# Reading a Binding Surface, One Edit at a Time

The surface at stake runs along several target helices and the loop leading into them. At one end lie H44, W48 and V51, with R104 nearby. At the other, C128, V131, W136, M143 and W148 offer a mix of greasy and aromatic surface. The loop from L23 to Y32 borders both, and charged residues such as E29, E45 and E132 dot the edges.

The target is a methyl-accepting chemotaxis protein from Methanolobus, possibly just one domain of it. Proteins of this family are best known as sensors that help microbes steer by chemical cues.

Target sequence: MKDNEEISNREREKLLKSLHSSLFWVGEEIPYKVIIDGKEVHLHEIVWEIVNKPRIERSDVENIDRLLELLAAKENEYEECLGKGHLSSDEANHIFEKAAGIRRAIMDLKELTTSAKRKAIFKCRHICDDVETCEWDSLTEEMKDKCWSKKS

The binder is a 93-residue minibinder. Its helix 1 supplies most of the contacts, helix 2 adds a second row, and helix 3 touches Y32 with L91 and L92.

Starting binder, the first parent sequence: SEERKRRRLKMLLESAKFHASTHIVLGLFLAFQLKREIEEADDDEDVEEKREQLEYVKSRVKASIERYKQLKRDLREADEGADVDEQFRRLLR

Modelled complex:
């Protein structure tokens, strides 16, 4: 069994370039579980609990910073594996998805613990309540009207 | 117990629904910003890259909208006593 179906250099380079784009993580889901230092981290629930808190306390900031360090290390681990590993195409895409999901969690934790984005999310969540009737153009107009009224 | 399992399922469904709604809102912000940048751009090469980015963001927001709709249905089913193990399997797949 010598056919390992290893990814091409072009496919590997494409995935790595995508990881470095400013938008690669958009639309990716936060993983339900991540293994960090041999422990299961229920990242999906942790991010939700943090973002849903009515007030972010100093102890929360410290815990978030510690979590961000662990996630950054995990993302780097996946990126190194993607860049240097002996991977099939399926394995490379799987690793890319994991890295993208970790990056999404990092971005959400950074963005949703700042007051600007946090306020915007809570202010605009009601838009999703009409999602069954929403068309793309309607959503963007409603968002424009209700969520970034402080434009310049 | 079955009641504990259902509470856990509903918590995960609420979490997933929250994340989908967050992704819709943030994606719409980004889409609007890209649309403005396209309208203000003078360089055709910059515009083409931004159009590709806008189409990507638009497709991901639409996927998140469908995800959100499905999660709303899943929450209603969980409240109505649907099979907990089946819902877990779909959610954690």
């Amino acid at each position: 069994m010598k056919d390992n179906e290893e990814i091409s250099n072009r496919e590997r380079e494409k995935l790595l370039k995508s990881l470095h784009s400013s938008l690669f993580w958009v639309g990716e889901e936060i993983p339900y579980k991540v293994i960090i230092d041999g422990k299961e981290v229920h990242l999906h629930e942790i991010v939700w609990e943090i973002v849903n808190k009515p007030r972010i306390e100093r102890s929360d900031v410290e815990n978030i910073d510690r979590l961000l360090e662990l996630l950054a290390a995990k993302e780097n681990e996946y990126e190194e594996c993607l860049g240097k590993g002996h991977l099939s195409s399926d394995e490379a895409n799987h690793i890319f998805e994991k890295a993208a999901g970790i990056r999404r969690a990092i971005m959400d934790l950074k963005e949703l613990t700042t007051s600007a984005k946090r306020k915007a999310i809570f202010k605009c969540r009601h838009i999703c309540d009409d999602v069954e009737t929403c068309e793309w153009d309607s959503l963007t107009e409603e968002m424009k009207d209700k969520c970034w009224s402080k434009k310049s | 117990s079955e009641e504990r399992k259902r509470r856990r399922l509903k918590m995960l469904l609420e979490s997933a629904k929250f994340h989908a709604s967050t992704h819709i809102v943030l994606g719409l912000f980004l889409a609007f910003q890209l649309k403005r940048e396209i309208e203000e751009a003078d360089d055709d090469e910059d515009v083409e890259e931004k159009r590709e980015q806008l189409e990507y963001v638009k497709s991901r927001v639409k996927a998140s909208i469908e995800r959100y709709k499905q999660l709303k249905r899943d929450l209603r089913e969980a409240d109505e006593g649907a099979d907990v193990d089946e819902q877990f399997r779909r959610l954690l797949r």

All structures here are computed models, and whether an edit helps or harms binding is likewise a computational prediction that no experiment has confirmed.

Each step makes one edit to the parent sequence, the best design so far. An edit is carried forward only if it is predicted to improve binding. Try to answer each question before reading on.

## 1. H19F

Could you say whether H19F, in the middle of binder helix 1, is a favourable change for binding the target?

Prediction: Neutral, neither favourable nor harmful, so the parent sequence stays as it is. H19 packs against target I30, H44, V47 and W48, and its side chain hydrogen-bonds to the backbone of H44. F19 keeps the first three packing contacts but loses W48 and the hydrogen bond. Phenylalanine is aromatic and greasy but cannot make that bond, so gain and loss may roughly cancel.

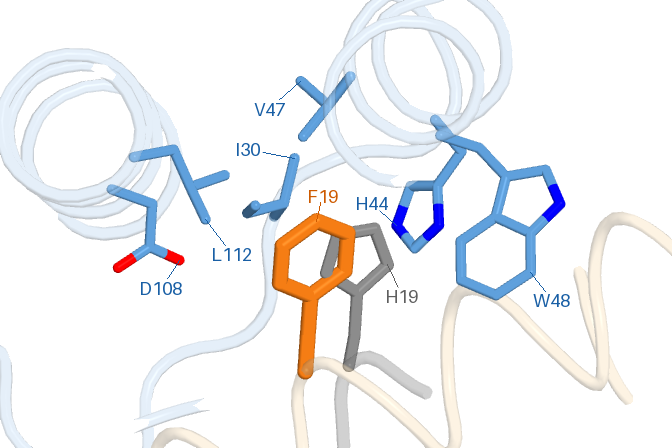
H19F, with the old side chain in gray, the new one in orange and target residues I30, H44, V47, W48, D108 and L112 in blue. Each close-up shows one of several predicted models, with close polar atoms joined by dashes; some don't hold up in repeat predictions, and the text doesn't count them.

## 2. F18Y

Would you expect F18Y, on helix 1, to loosen this binder's hold on the target?

Prediction: Yes, it loosens, and the edit is dropped. F18 packs on target W48, V51, N52 and R125. The model cannot place Y18 reliably, so its contacts are uncertain. One possible reason is that the added hydroxyl, being polar, is poorly accommodated in this largely greasy spot of the current parent.

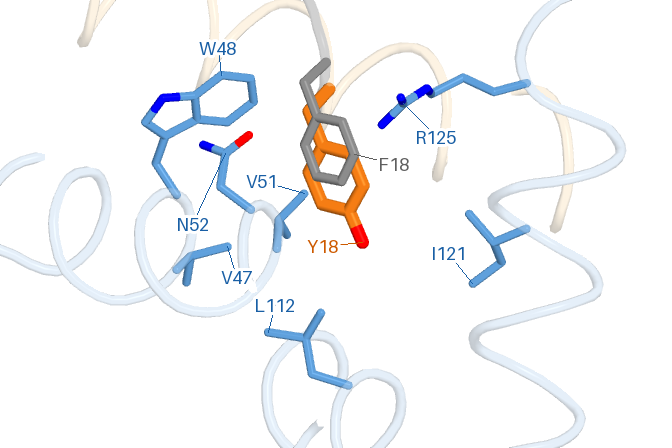
F18Y, shown with target residues V47, W48, V51, N52, L112, I121 and R125.

## 3. Q53M

Rate Q53M, on binder helix 2: helps, hurts, or neutral?

Prediction: Hurts. The parent sequence keeps Q53. Both Q53 and M53 pack on target L23, so the local contact does not explain the result. Elsewhere, binder L28 gains T140 and Y56 gains F24, while V25 loses I121. Swapping a polar side chain for a greasy one may carry a cost that these contacts do not show.

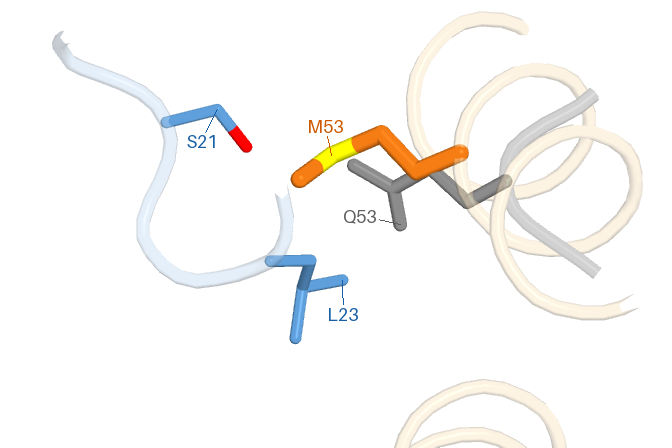
Q53M, shown with target residues S21 and L23.

## 4. R60F

Would R60F, also on helix 2, help or hurt the interaction with the target?

Prediction: Hurt, and R60 remains. R60 packs on target V26 and G27, and its side chain hydrogen-bonds to the backbone of G27. F60 has no dependable position in the model. Phenylalanine has neither the charge nor the hydrogen-bonding ability of arginine, which probably matters beside a loop that also carries acidic E28 and E29.

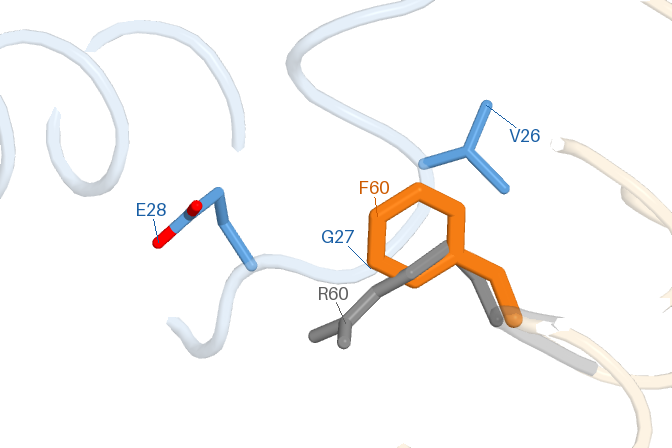
R60F, shown with target residues V26, G27 and E28.

## 5. F18W

If F18W were made, would binding to the target suffer?

Prediction: No, it would hold steady, neither better nor worse, and F18 stays in the parent sequence. W18 still packs on target W48 and V51, trading N52 and R125 for L112. Around it, binder M11 and H19 lose W48, while F32 gains T140 and M143, and the K69 side chain hydrogen-bonds to the backbone of C134. Tryptophan is another large aromatic, which may be why the site tolerates it.

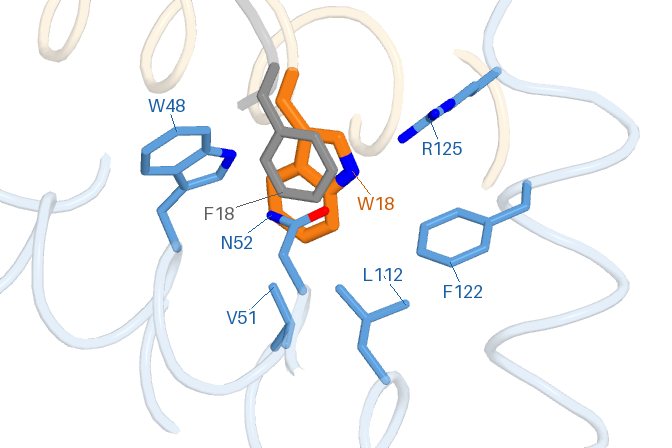
F18W, shown with target residues W48, V51, N52, L112, F122 and R125.

## 6. Y68L

Does Y68L, on helix 2, strengthen how the binder holds onto the target?

Prediction: No, binding stays roughly where it was, and the parent sequence is unchanged. Y68 packs on target C128 and hydrogen-bonds to D129. L68 makes only a marginal contact with C128 and cannot form the bond. Two gains elsewhere may compensate: binder M11 packs on E45, and the K72 side chain hydrogen-bonds to the backbone of C128.

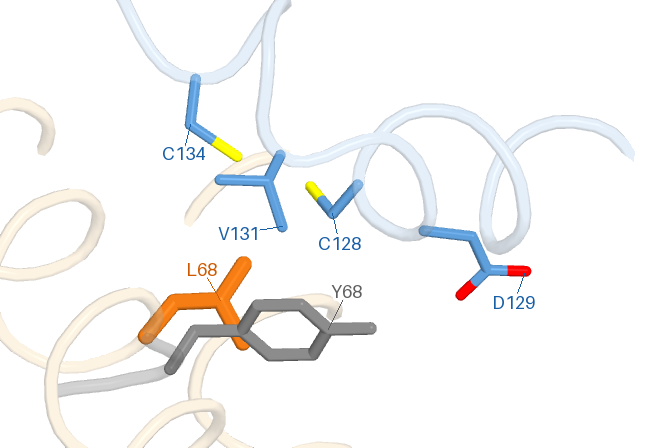
Y68L, shown with target residues C128, D129, V131 and C134.

## 7. H23Y

Is H23Y, on helix 1, a favourable change for binding the target?

Prediction: No, unfavourable, and H23 stays. H23 packs on target R104 and hydrogen-bonds to it. Y23 does not settle into a trustworthy position, so that contact can no longer be counted on. Tyrosine is bulkier than histidine, and its size may be the difficulty.

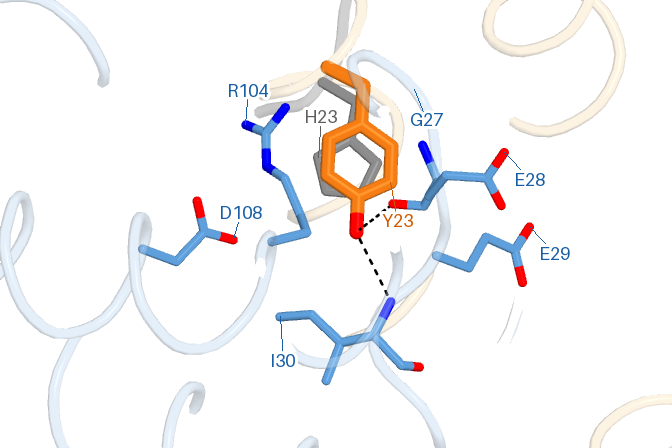
H23Y, shown with target residues G27, E28, E29, I30, R104 and D108.

## 8. H23N

Would you expect H23N, at the same position, to loosen the hold on the target?

Prediction: No, it tightens it. The edit is carried forward, and N23 joins the parent sequence. N23 keeps a hydrogen bond to target R104, adds one from its side chain to the backbone of E28, and packs on G27. Binder L26 and L30 also gain W25, and M11 takes over from L12 on E45, though H19 loses W48 and its bond to the H44 backbone. A small polar side chain seems to suit this spot, where it can serve two partners.

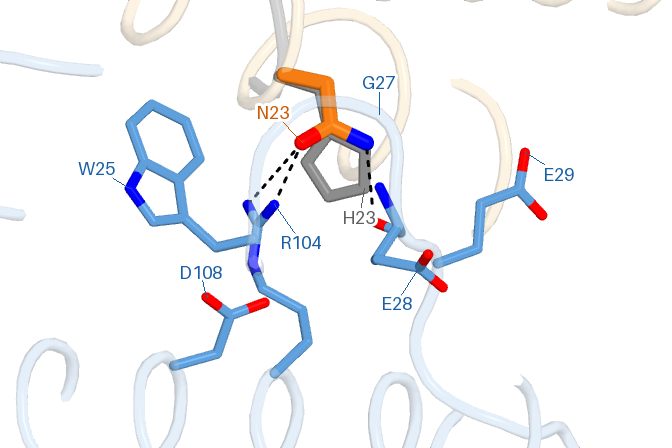
H23N, shown with target residues W25, G27, E28, E29, R104 and D108.

## 9. V57I

Rate V57I, on helix 2: helps, hurts, or neutral?

Prediction: Hurts, so V57 is kept. Both side chains pack on target L23 and V26, so nothing at the site itself accounts for the drop. Farther away, binder I24 loses C128, L30 loses L23 and I65 loses V131. In return, S21 gains R125, V25 gains M143, and the backbone of H19 hydrogen-bonds to R104. The slightly larger isoleucine may disturb a snug fit, but that is only a guess.

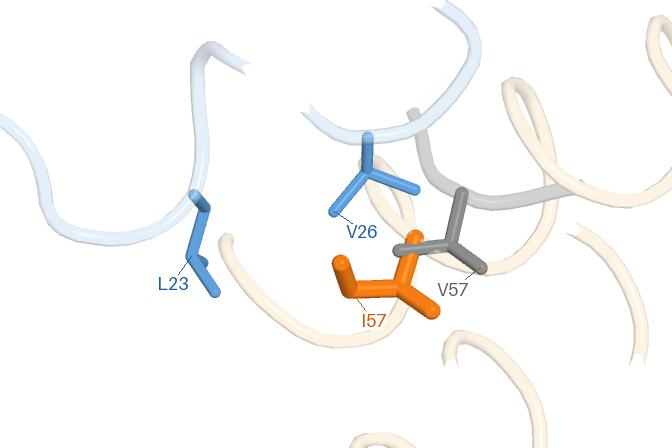
V57I, shown with target residues L23 and V26.

## 10. Q53V

Would Q53V help or hurt the interaction with the target?

Prediction: Hurt, and Q53 remains. V53 still packs on target L23, as Q53 does. Elsewhere, N23 loses its hydrogen bond to the E28 backbone and L26 loses W25, while the R60 side chain gains a bond to the G27 backbone and L12 replaces M11 on E45. As with Q53M, a polar side chain gives way to a greasy one and the prediction falls, which hints that polarity is useful here.

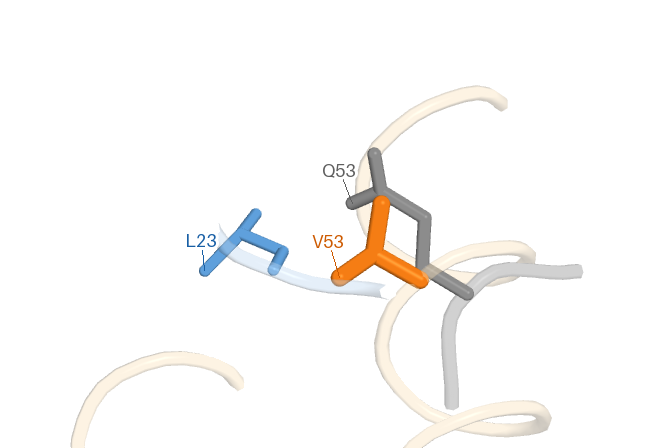
Q53V, shown with target residue L23.

## 11. A16S

If A16S were made on helix 1, would binding to the target suffer?

Prediction: No, it would hold steady, without improving, and A16 stays. A16 only grazes target Y32 and H44, whereas S16 hydrogen-bonds to Y32. Binder F18 also gains L112, S21 gains R125 and V25 gains M143. Against that, I24 loses C128, I65 loses V131 and K69 loses E132. The new polar contact may simply be offset by these losses.

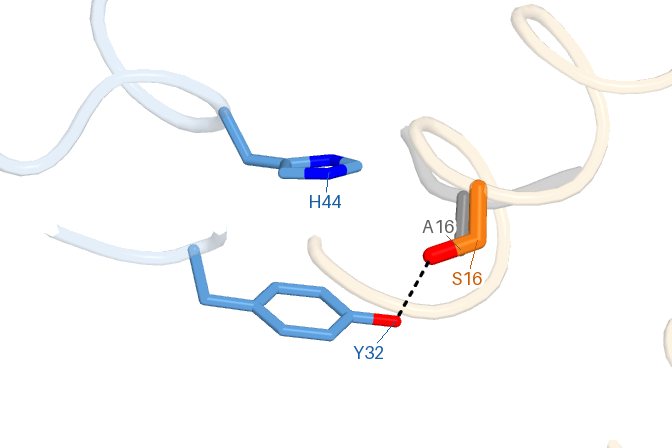
A16S, shown with target residues Y32 and H44.

## 12. V61I

Does V61I, on helix 2, strengthen how the binder holds onto the target?

Prediction: No, binding stays roughly where it was, and the parent sequence keeps V61. Valine and isoleucine both pack on target W136, and no other contact changes. The two are similar greasy side chains, so a similar result is unsurprising.

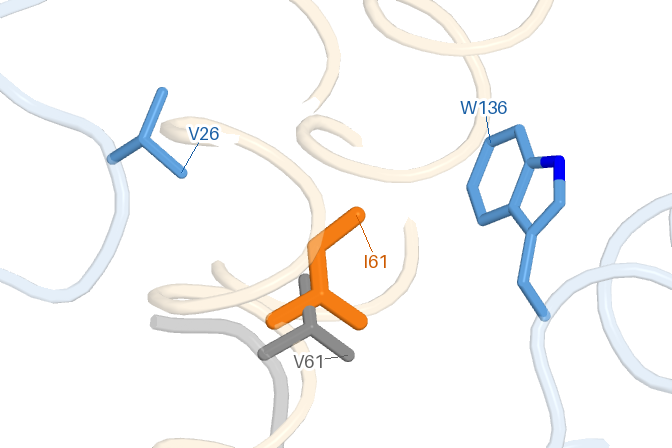
V61I, shown with target residues V26 and W136.

## 13. I65Y

Could you say whether I65Y, one helical turn further along, is a favourable change for binding?

Prediction: Neutral, neither favourable nor harmful, so I65 remains. I65 packs on target V131. Y65 does too, and its side chain adds a hydrogen bond to the V131 backbone. Binder V25 gains M143 and F32 gains T140, but A31 loses W136, K69 loses E132, and R36 comes near K144, a like charge. The extra bond may be balanced by these changes.

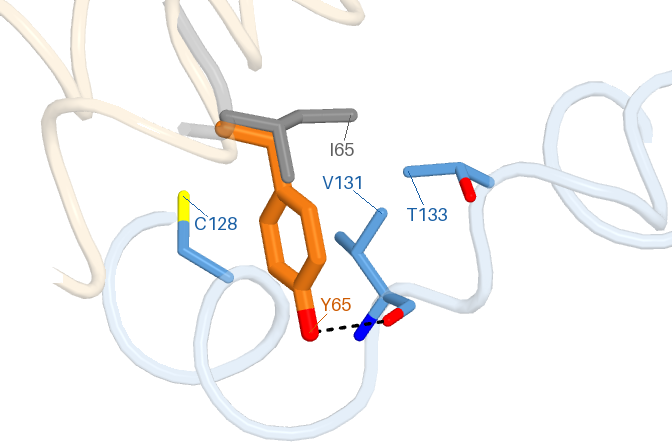
I65Y, shown with target residues C128, V131 and T133.

## 14. R36W

Would you expect R36W, toward the end of helix 1, to loosen the hold on the target?

Prediction: No, the hold is unchanged, and R36 stays. Neither side chain makes a lasting contact with the target, which fits the lack of effect. At other positions, binder Y68 gains V131 but loses its hydrogen bond to D129, and H19 loses its packing on H44.

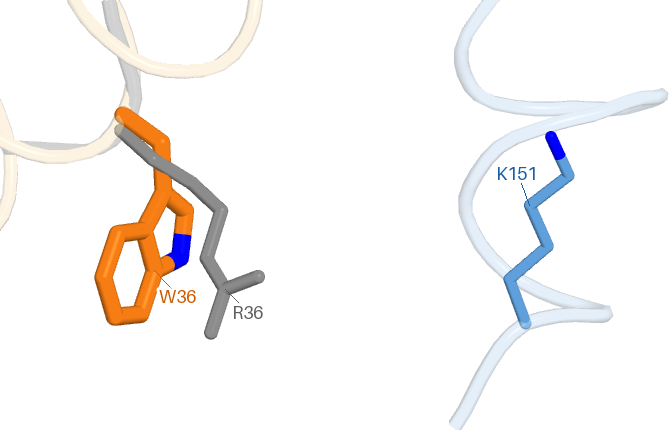
R36W, shown with target residue K151.

## 15. F18Y

F18Y returns, now in a parent sequence that carries N23. Rate it: helps, hurts, or neutral?

Prediction: Helps. Y18 enters the parent sequence. This time the model places the tyrosine clearly, and it packs on target W48 and V51 just as F18 does. Binder L26 also gains I121. The contacts do not fully explain the improvement. Since N23 is the only difference between this parent and the one in step 2, the effect of Y18 appears to depend on its neighbour.

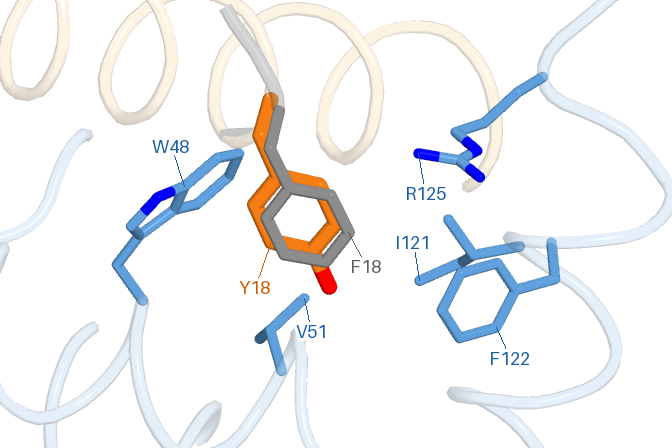
F18Y in the parent with N23, shown with target residues W48, V51, I121, F122 and R125.

## 16. A31T

Would A31T, on helix 1, help or hurt the interaction with the target?

Prediction: Hurt, so A31 is retained. Both A31 and T31 pack on target W136, and no contact changes elsewhere, so the contacts leave the result unexplained. Threonine is larger and more polar than alanine, and either property might be unwelcome beside a tryptophan.

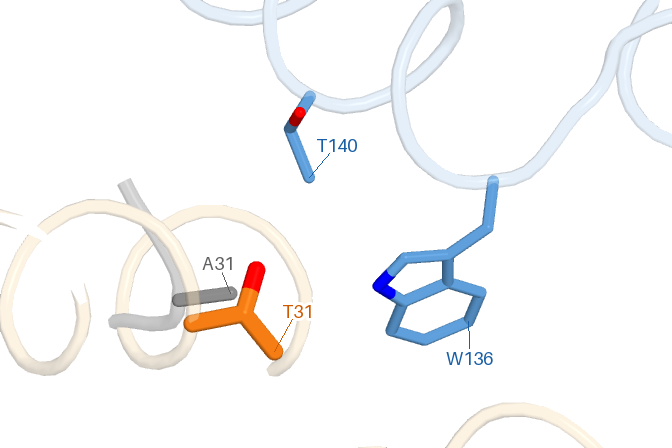
A31T, shown with target residues W136 and T140.

## 17. T22R

If T22R were made on helix 1, would binding to the target suffer?

Prediction: No, binding would actually improve, and R22 is carried forward. T22 barely reaches target R104 and I121. R22 forms salt bridges with D108 and E111, though it also sits near R104, which has the same charge. Attraction to two acidic residues probably outweighs that one repulsion.

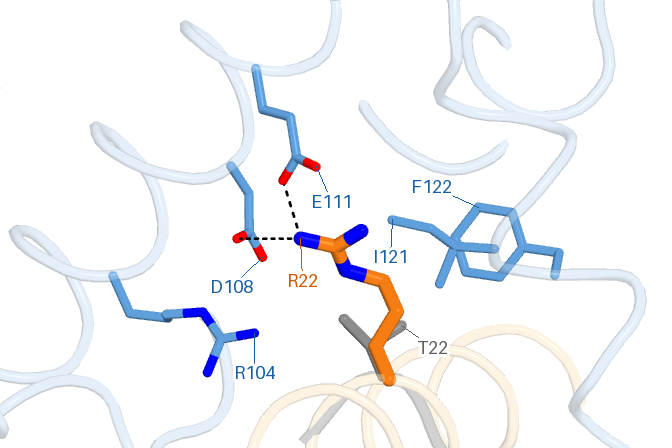
T22R, shown with target residues R104, D108, E111, I121 and F122.

## 18. S15D

Does S15D, on helix 1, strengthen how the binder holds onto the target?

Prediction: No, binding gets much weaker, and S15 stays. Both side chains hydrogen-bond to target H44 and pack on H44 and W48, so the local contacts look alike. Elsewhere, V57 loses L23 and R67 loses its packing on E29. One plausible cause is the new negative charge, introduced close to acidic E45.

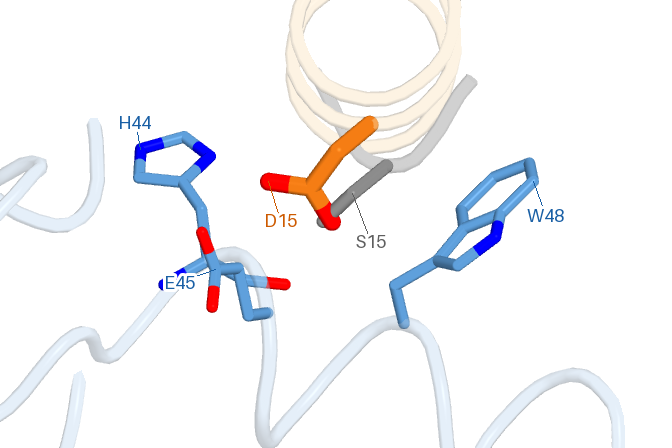
S15D, shown with target residues H44, E45 and W48.

## The design that results

The best design overall is the parent sequence left after step 17. It carries H23N, F18Y and T22R, and is predicted to bind far better than the starting binder.

Final binder: SEERKRRRLKMLLESAKYHASRNIVLGLFLAFQLKREIEEADDDEDVEEKREQLEYVKSRVKASIERYKQLKRDLREADEGADVDEQFRRLLR

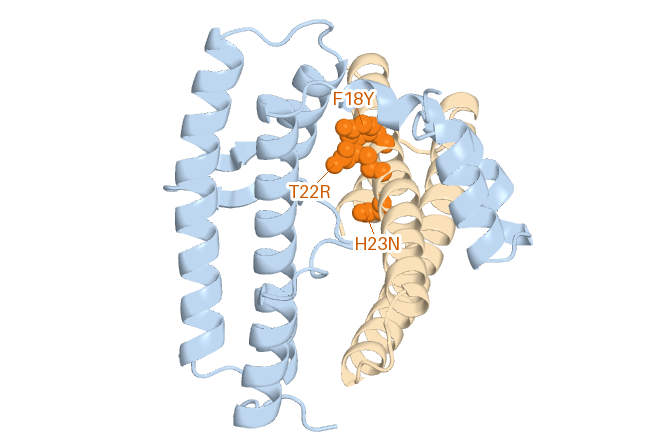
The whole final complex, with the target in pale blue, the binder in pale orange and the side chains that differ from the start as orange spheres.

## What this target wants from a binder

The predictions favor a greasy, aromatic core framed by well-placed polar and charged groups. On helix 1, position 23 wants a small polar side chain: asparagine does better than histidine, and tyrosine does worse. Position 22 favors a positive charge that can reach target D108 and E111. Position 18 wants a large aromatic to pack on W48 and V51. Tyrosine is preferred there once N23 is present but not before, while tryptophan, tried only before N23, merely matches phenylalanine.

Position 15 should stay a small, neutral serine, since aspartate is strongly disfavored. Position 31 is better as alanine than threonine. Position 19 accepts histidine or phenylalanine, and position 16 alanine or serine.

On helix 2, R60 is worth keeping beside the V26 to E28 loop, where phenylalanine fails. Q53 is preferred over both greasy replacements, and V57 over isoleucine, even though their contacts do not show why. Positions 61, 65 and 68 are more forgiving, and so is 36 at the end of helix 1.

Other contacts in the final model remain untested by any edit: salt bridges from R8 to E45, K35 to D137, R67 to E29 and K72 to D129, and the packing of L91 and L92 on Y32. They are reasonable to preserve, but their importance is unproven.

What to avoid, then, is negative charge near H44 and E45, bulk at position 23, and the loss of arginine at position 60. Two habits also carry over to other designs. A preserved contact does not guarantee preserved binding, and an edit that fails in one parent sequence may deserve a second look after a neighbour changes.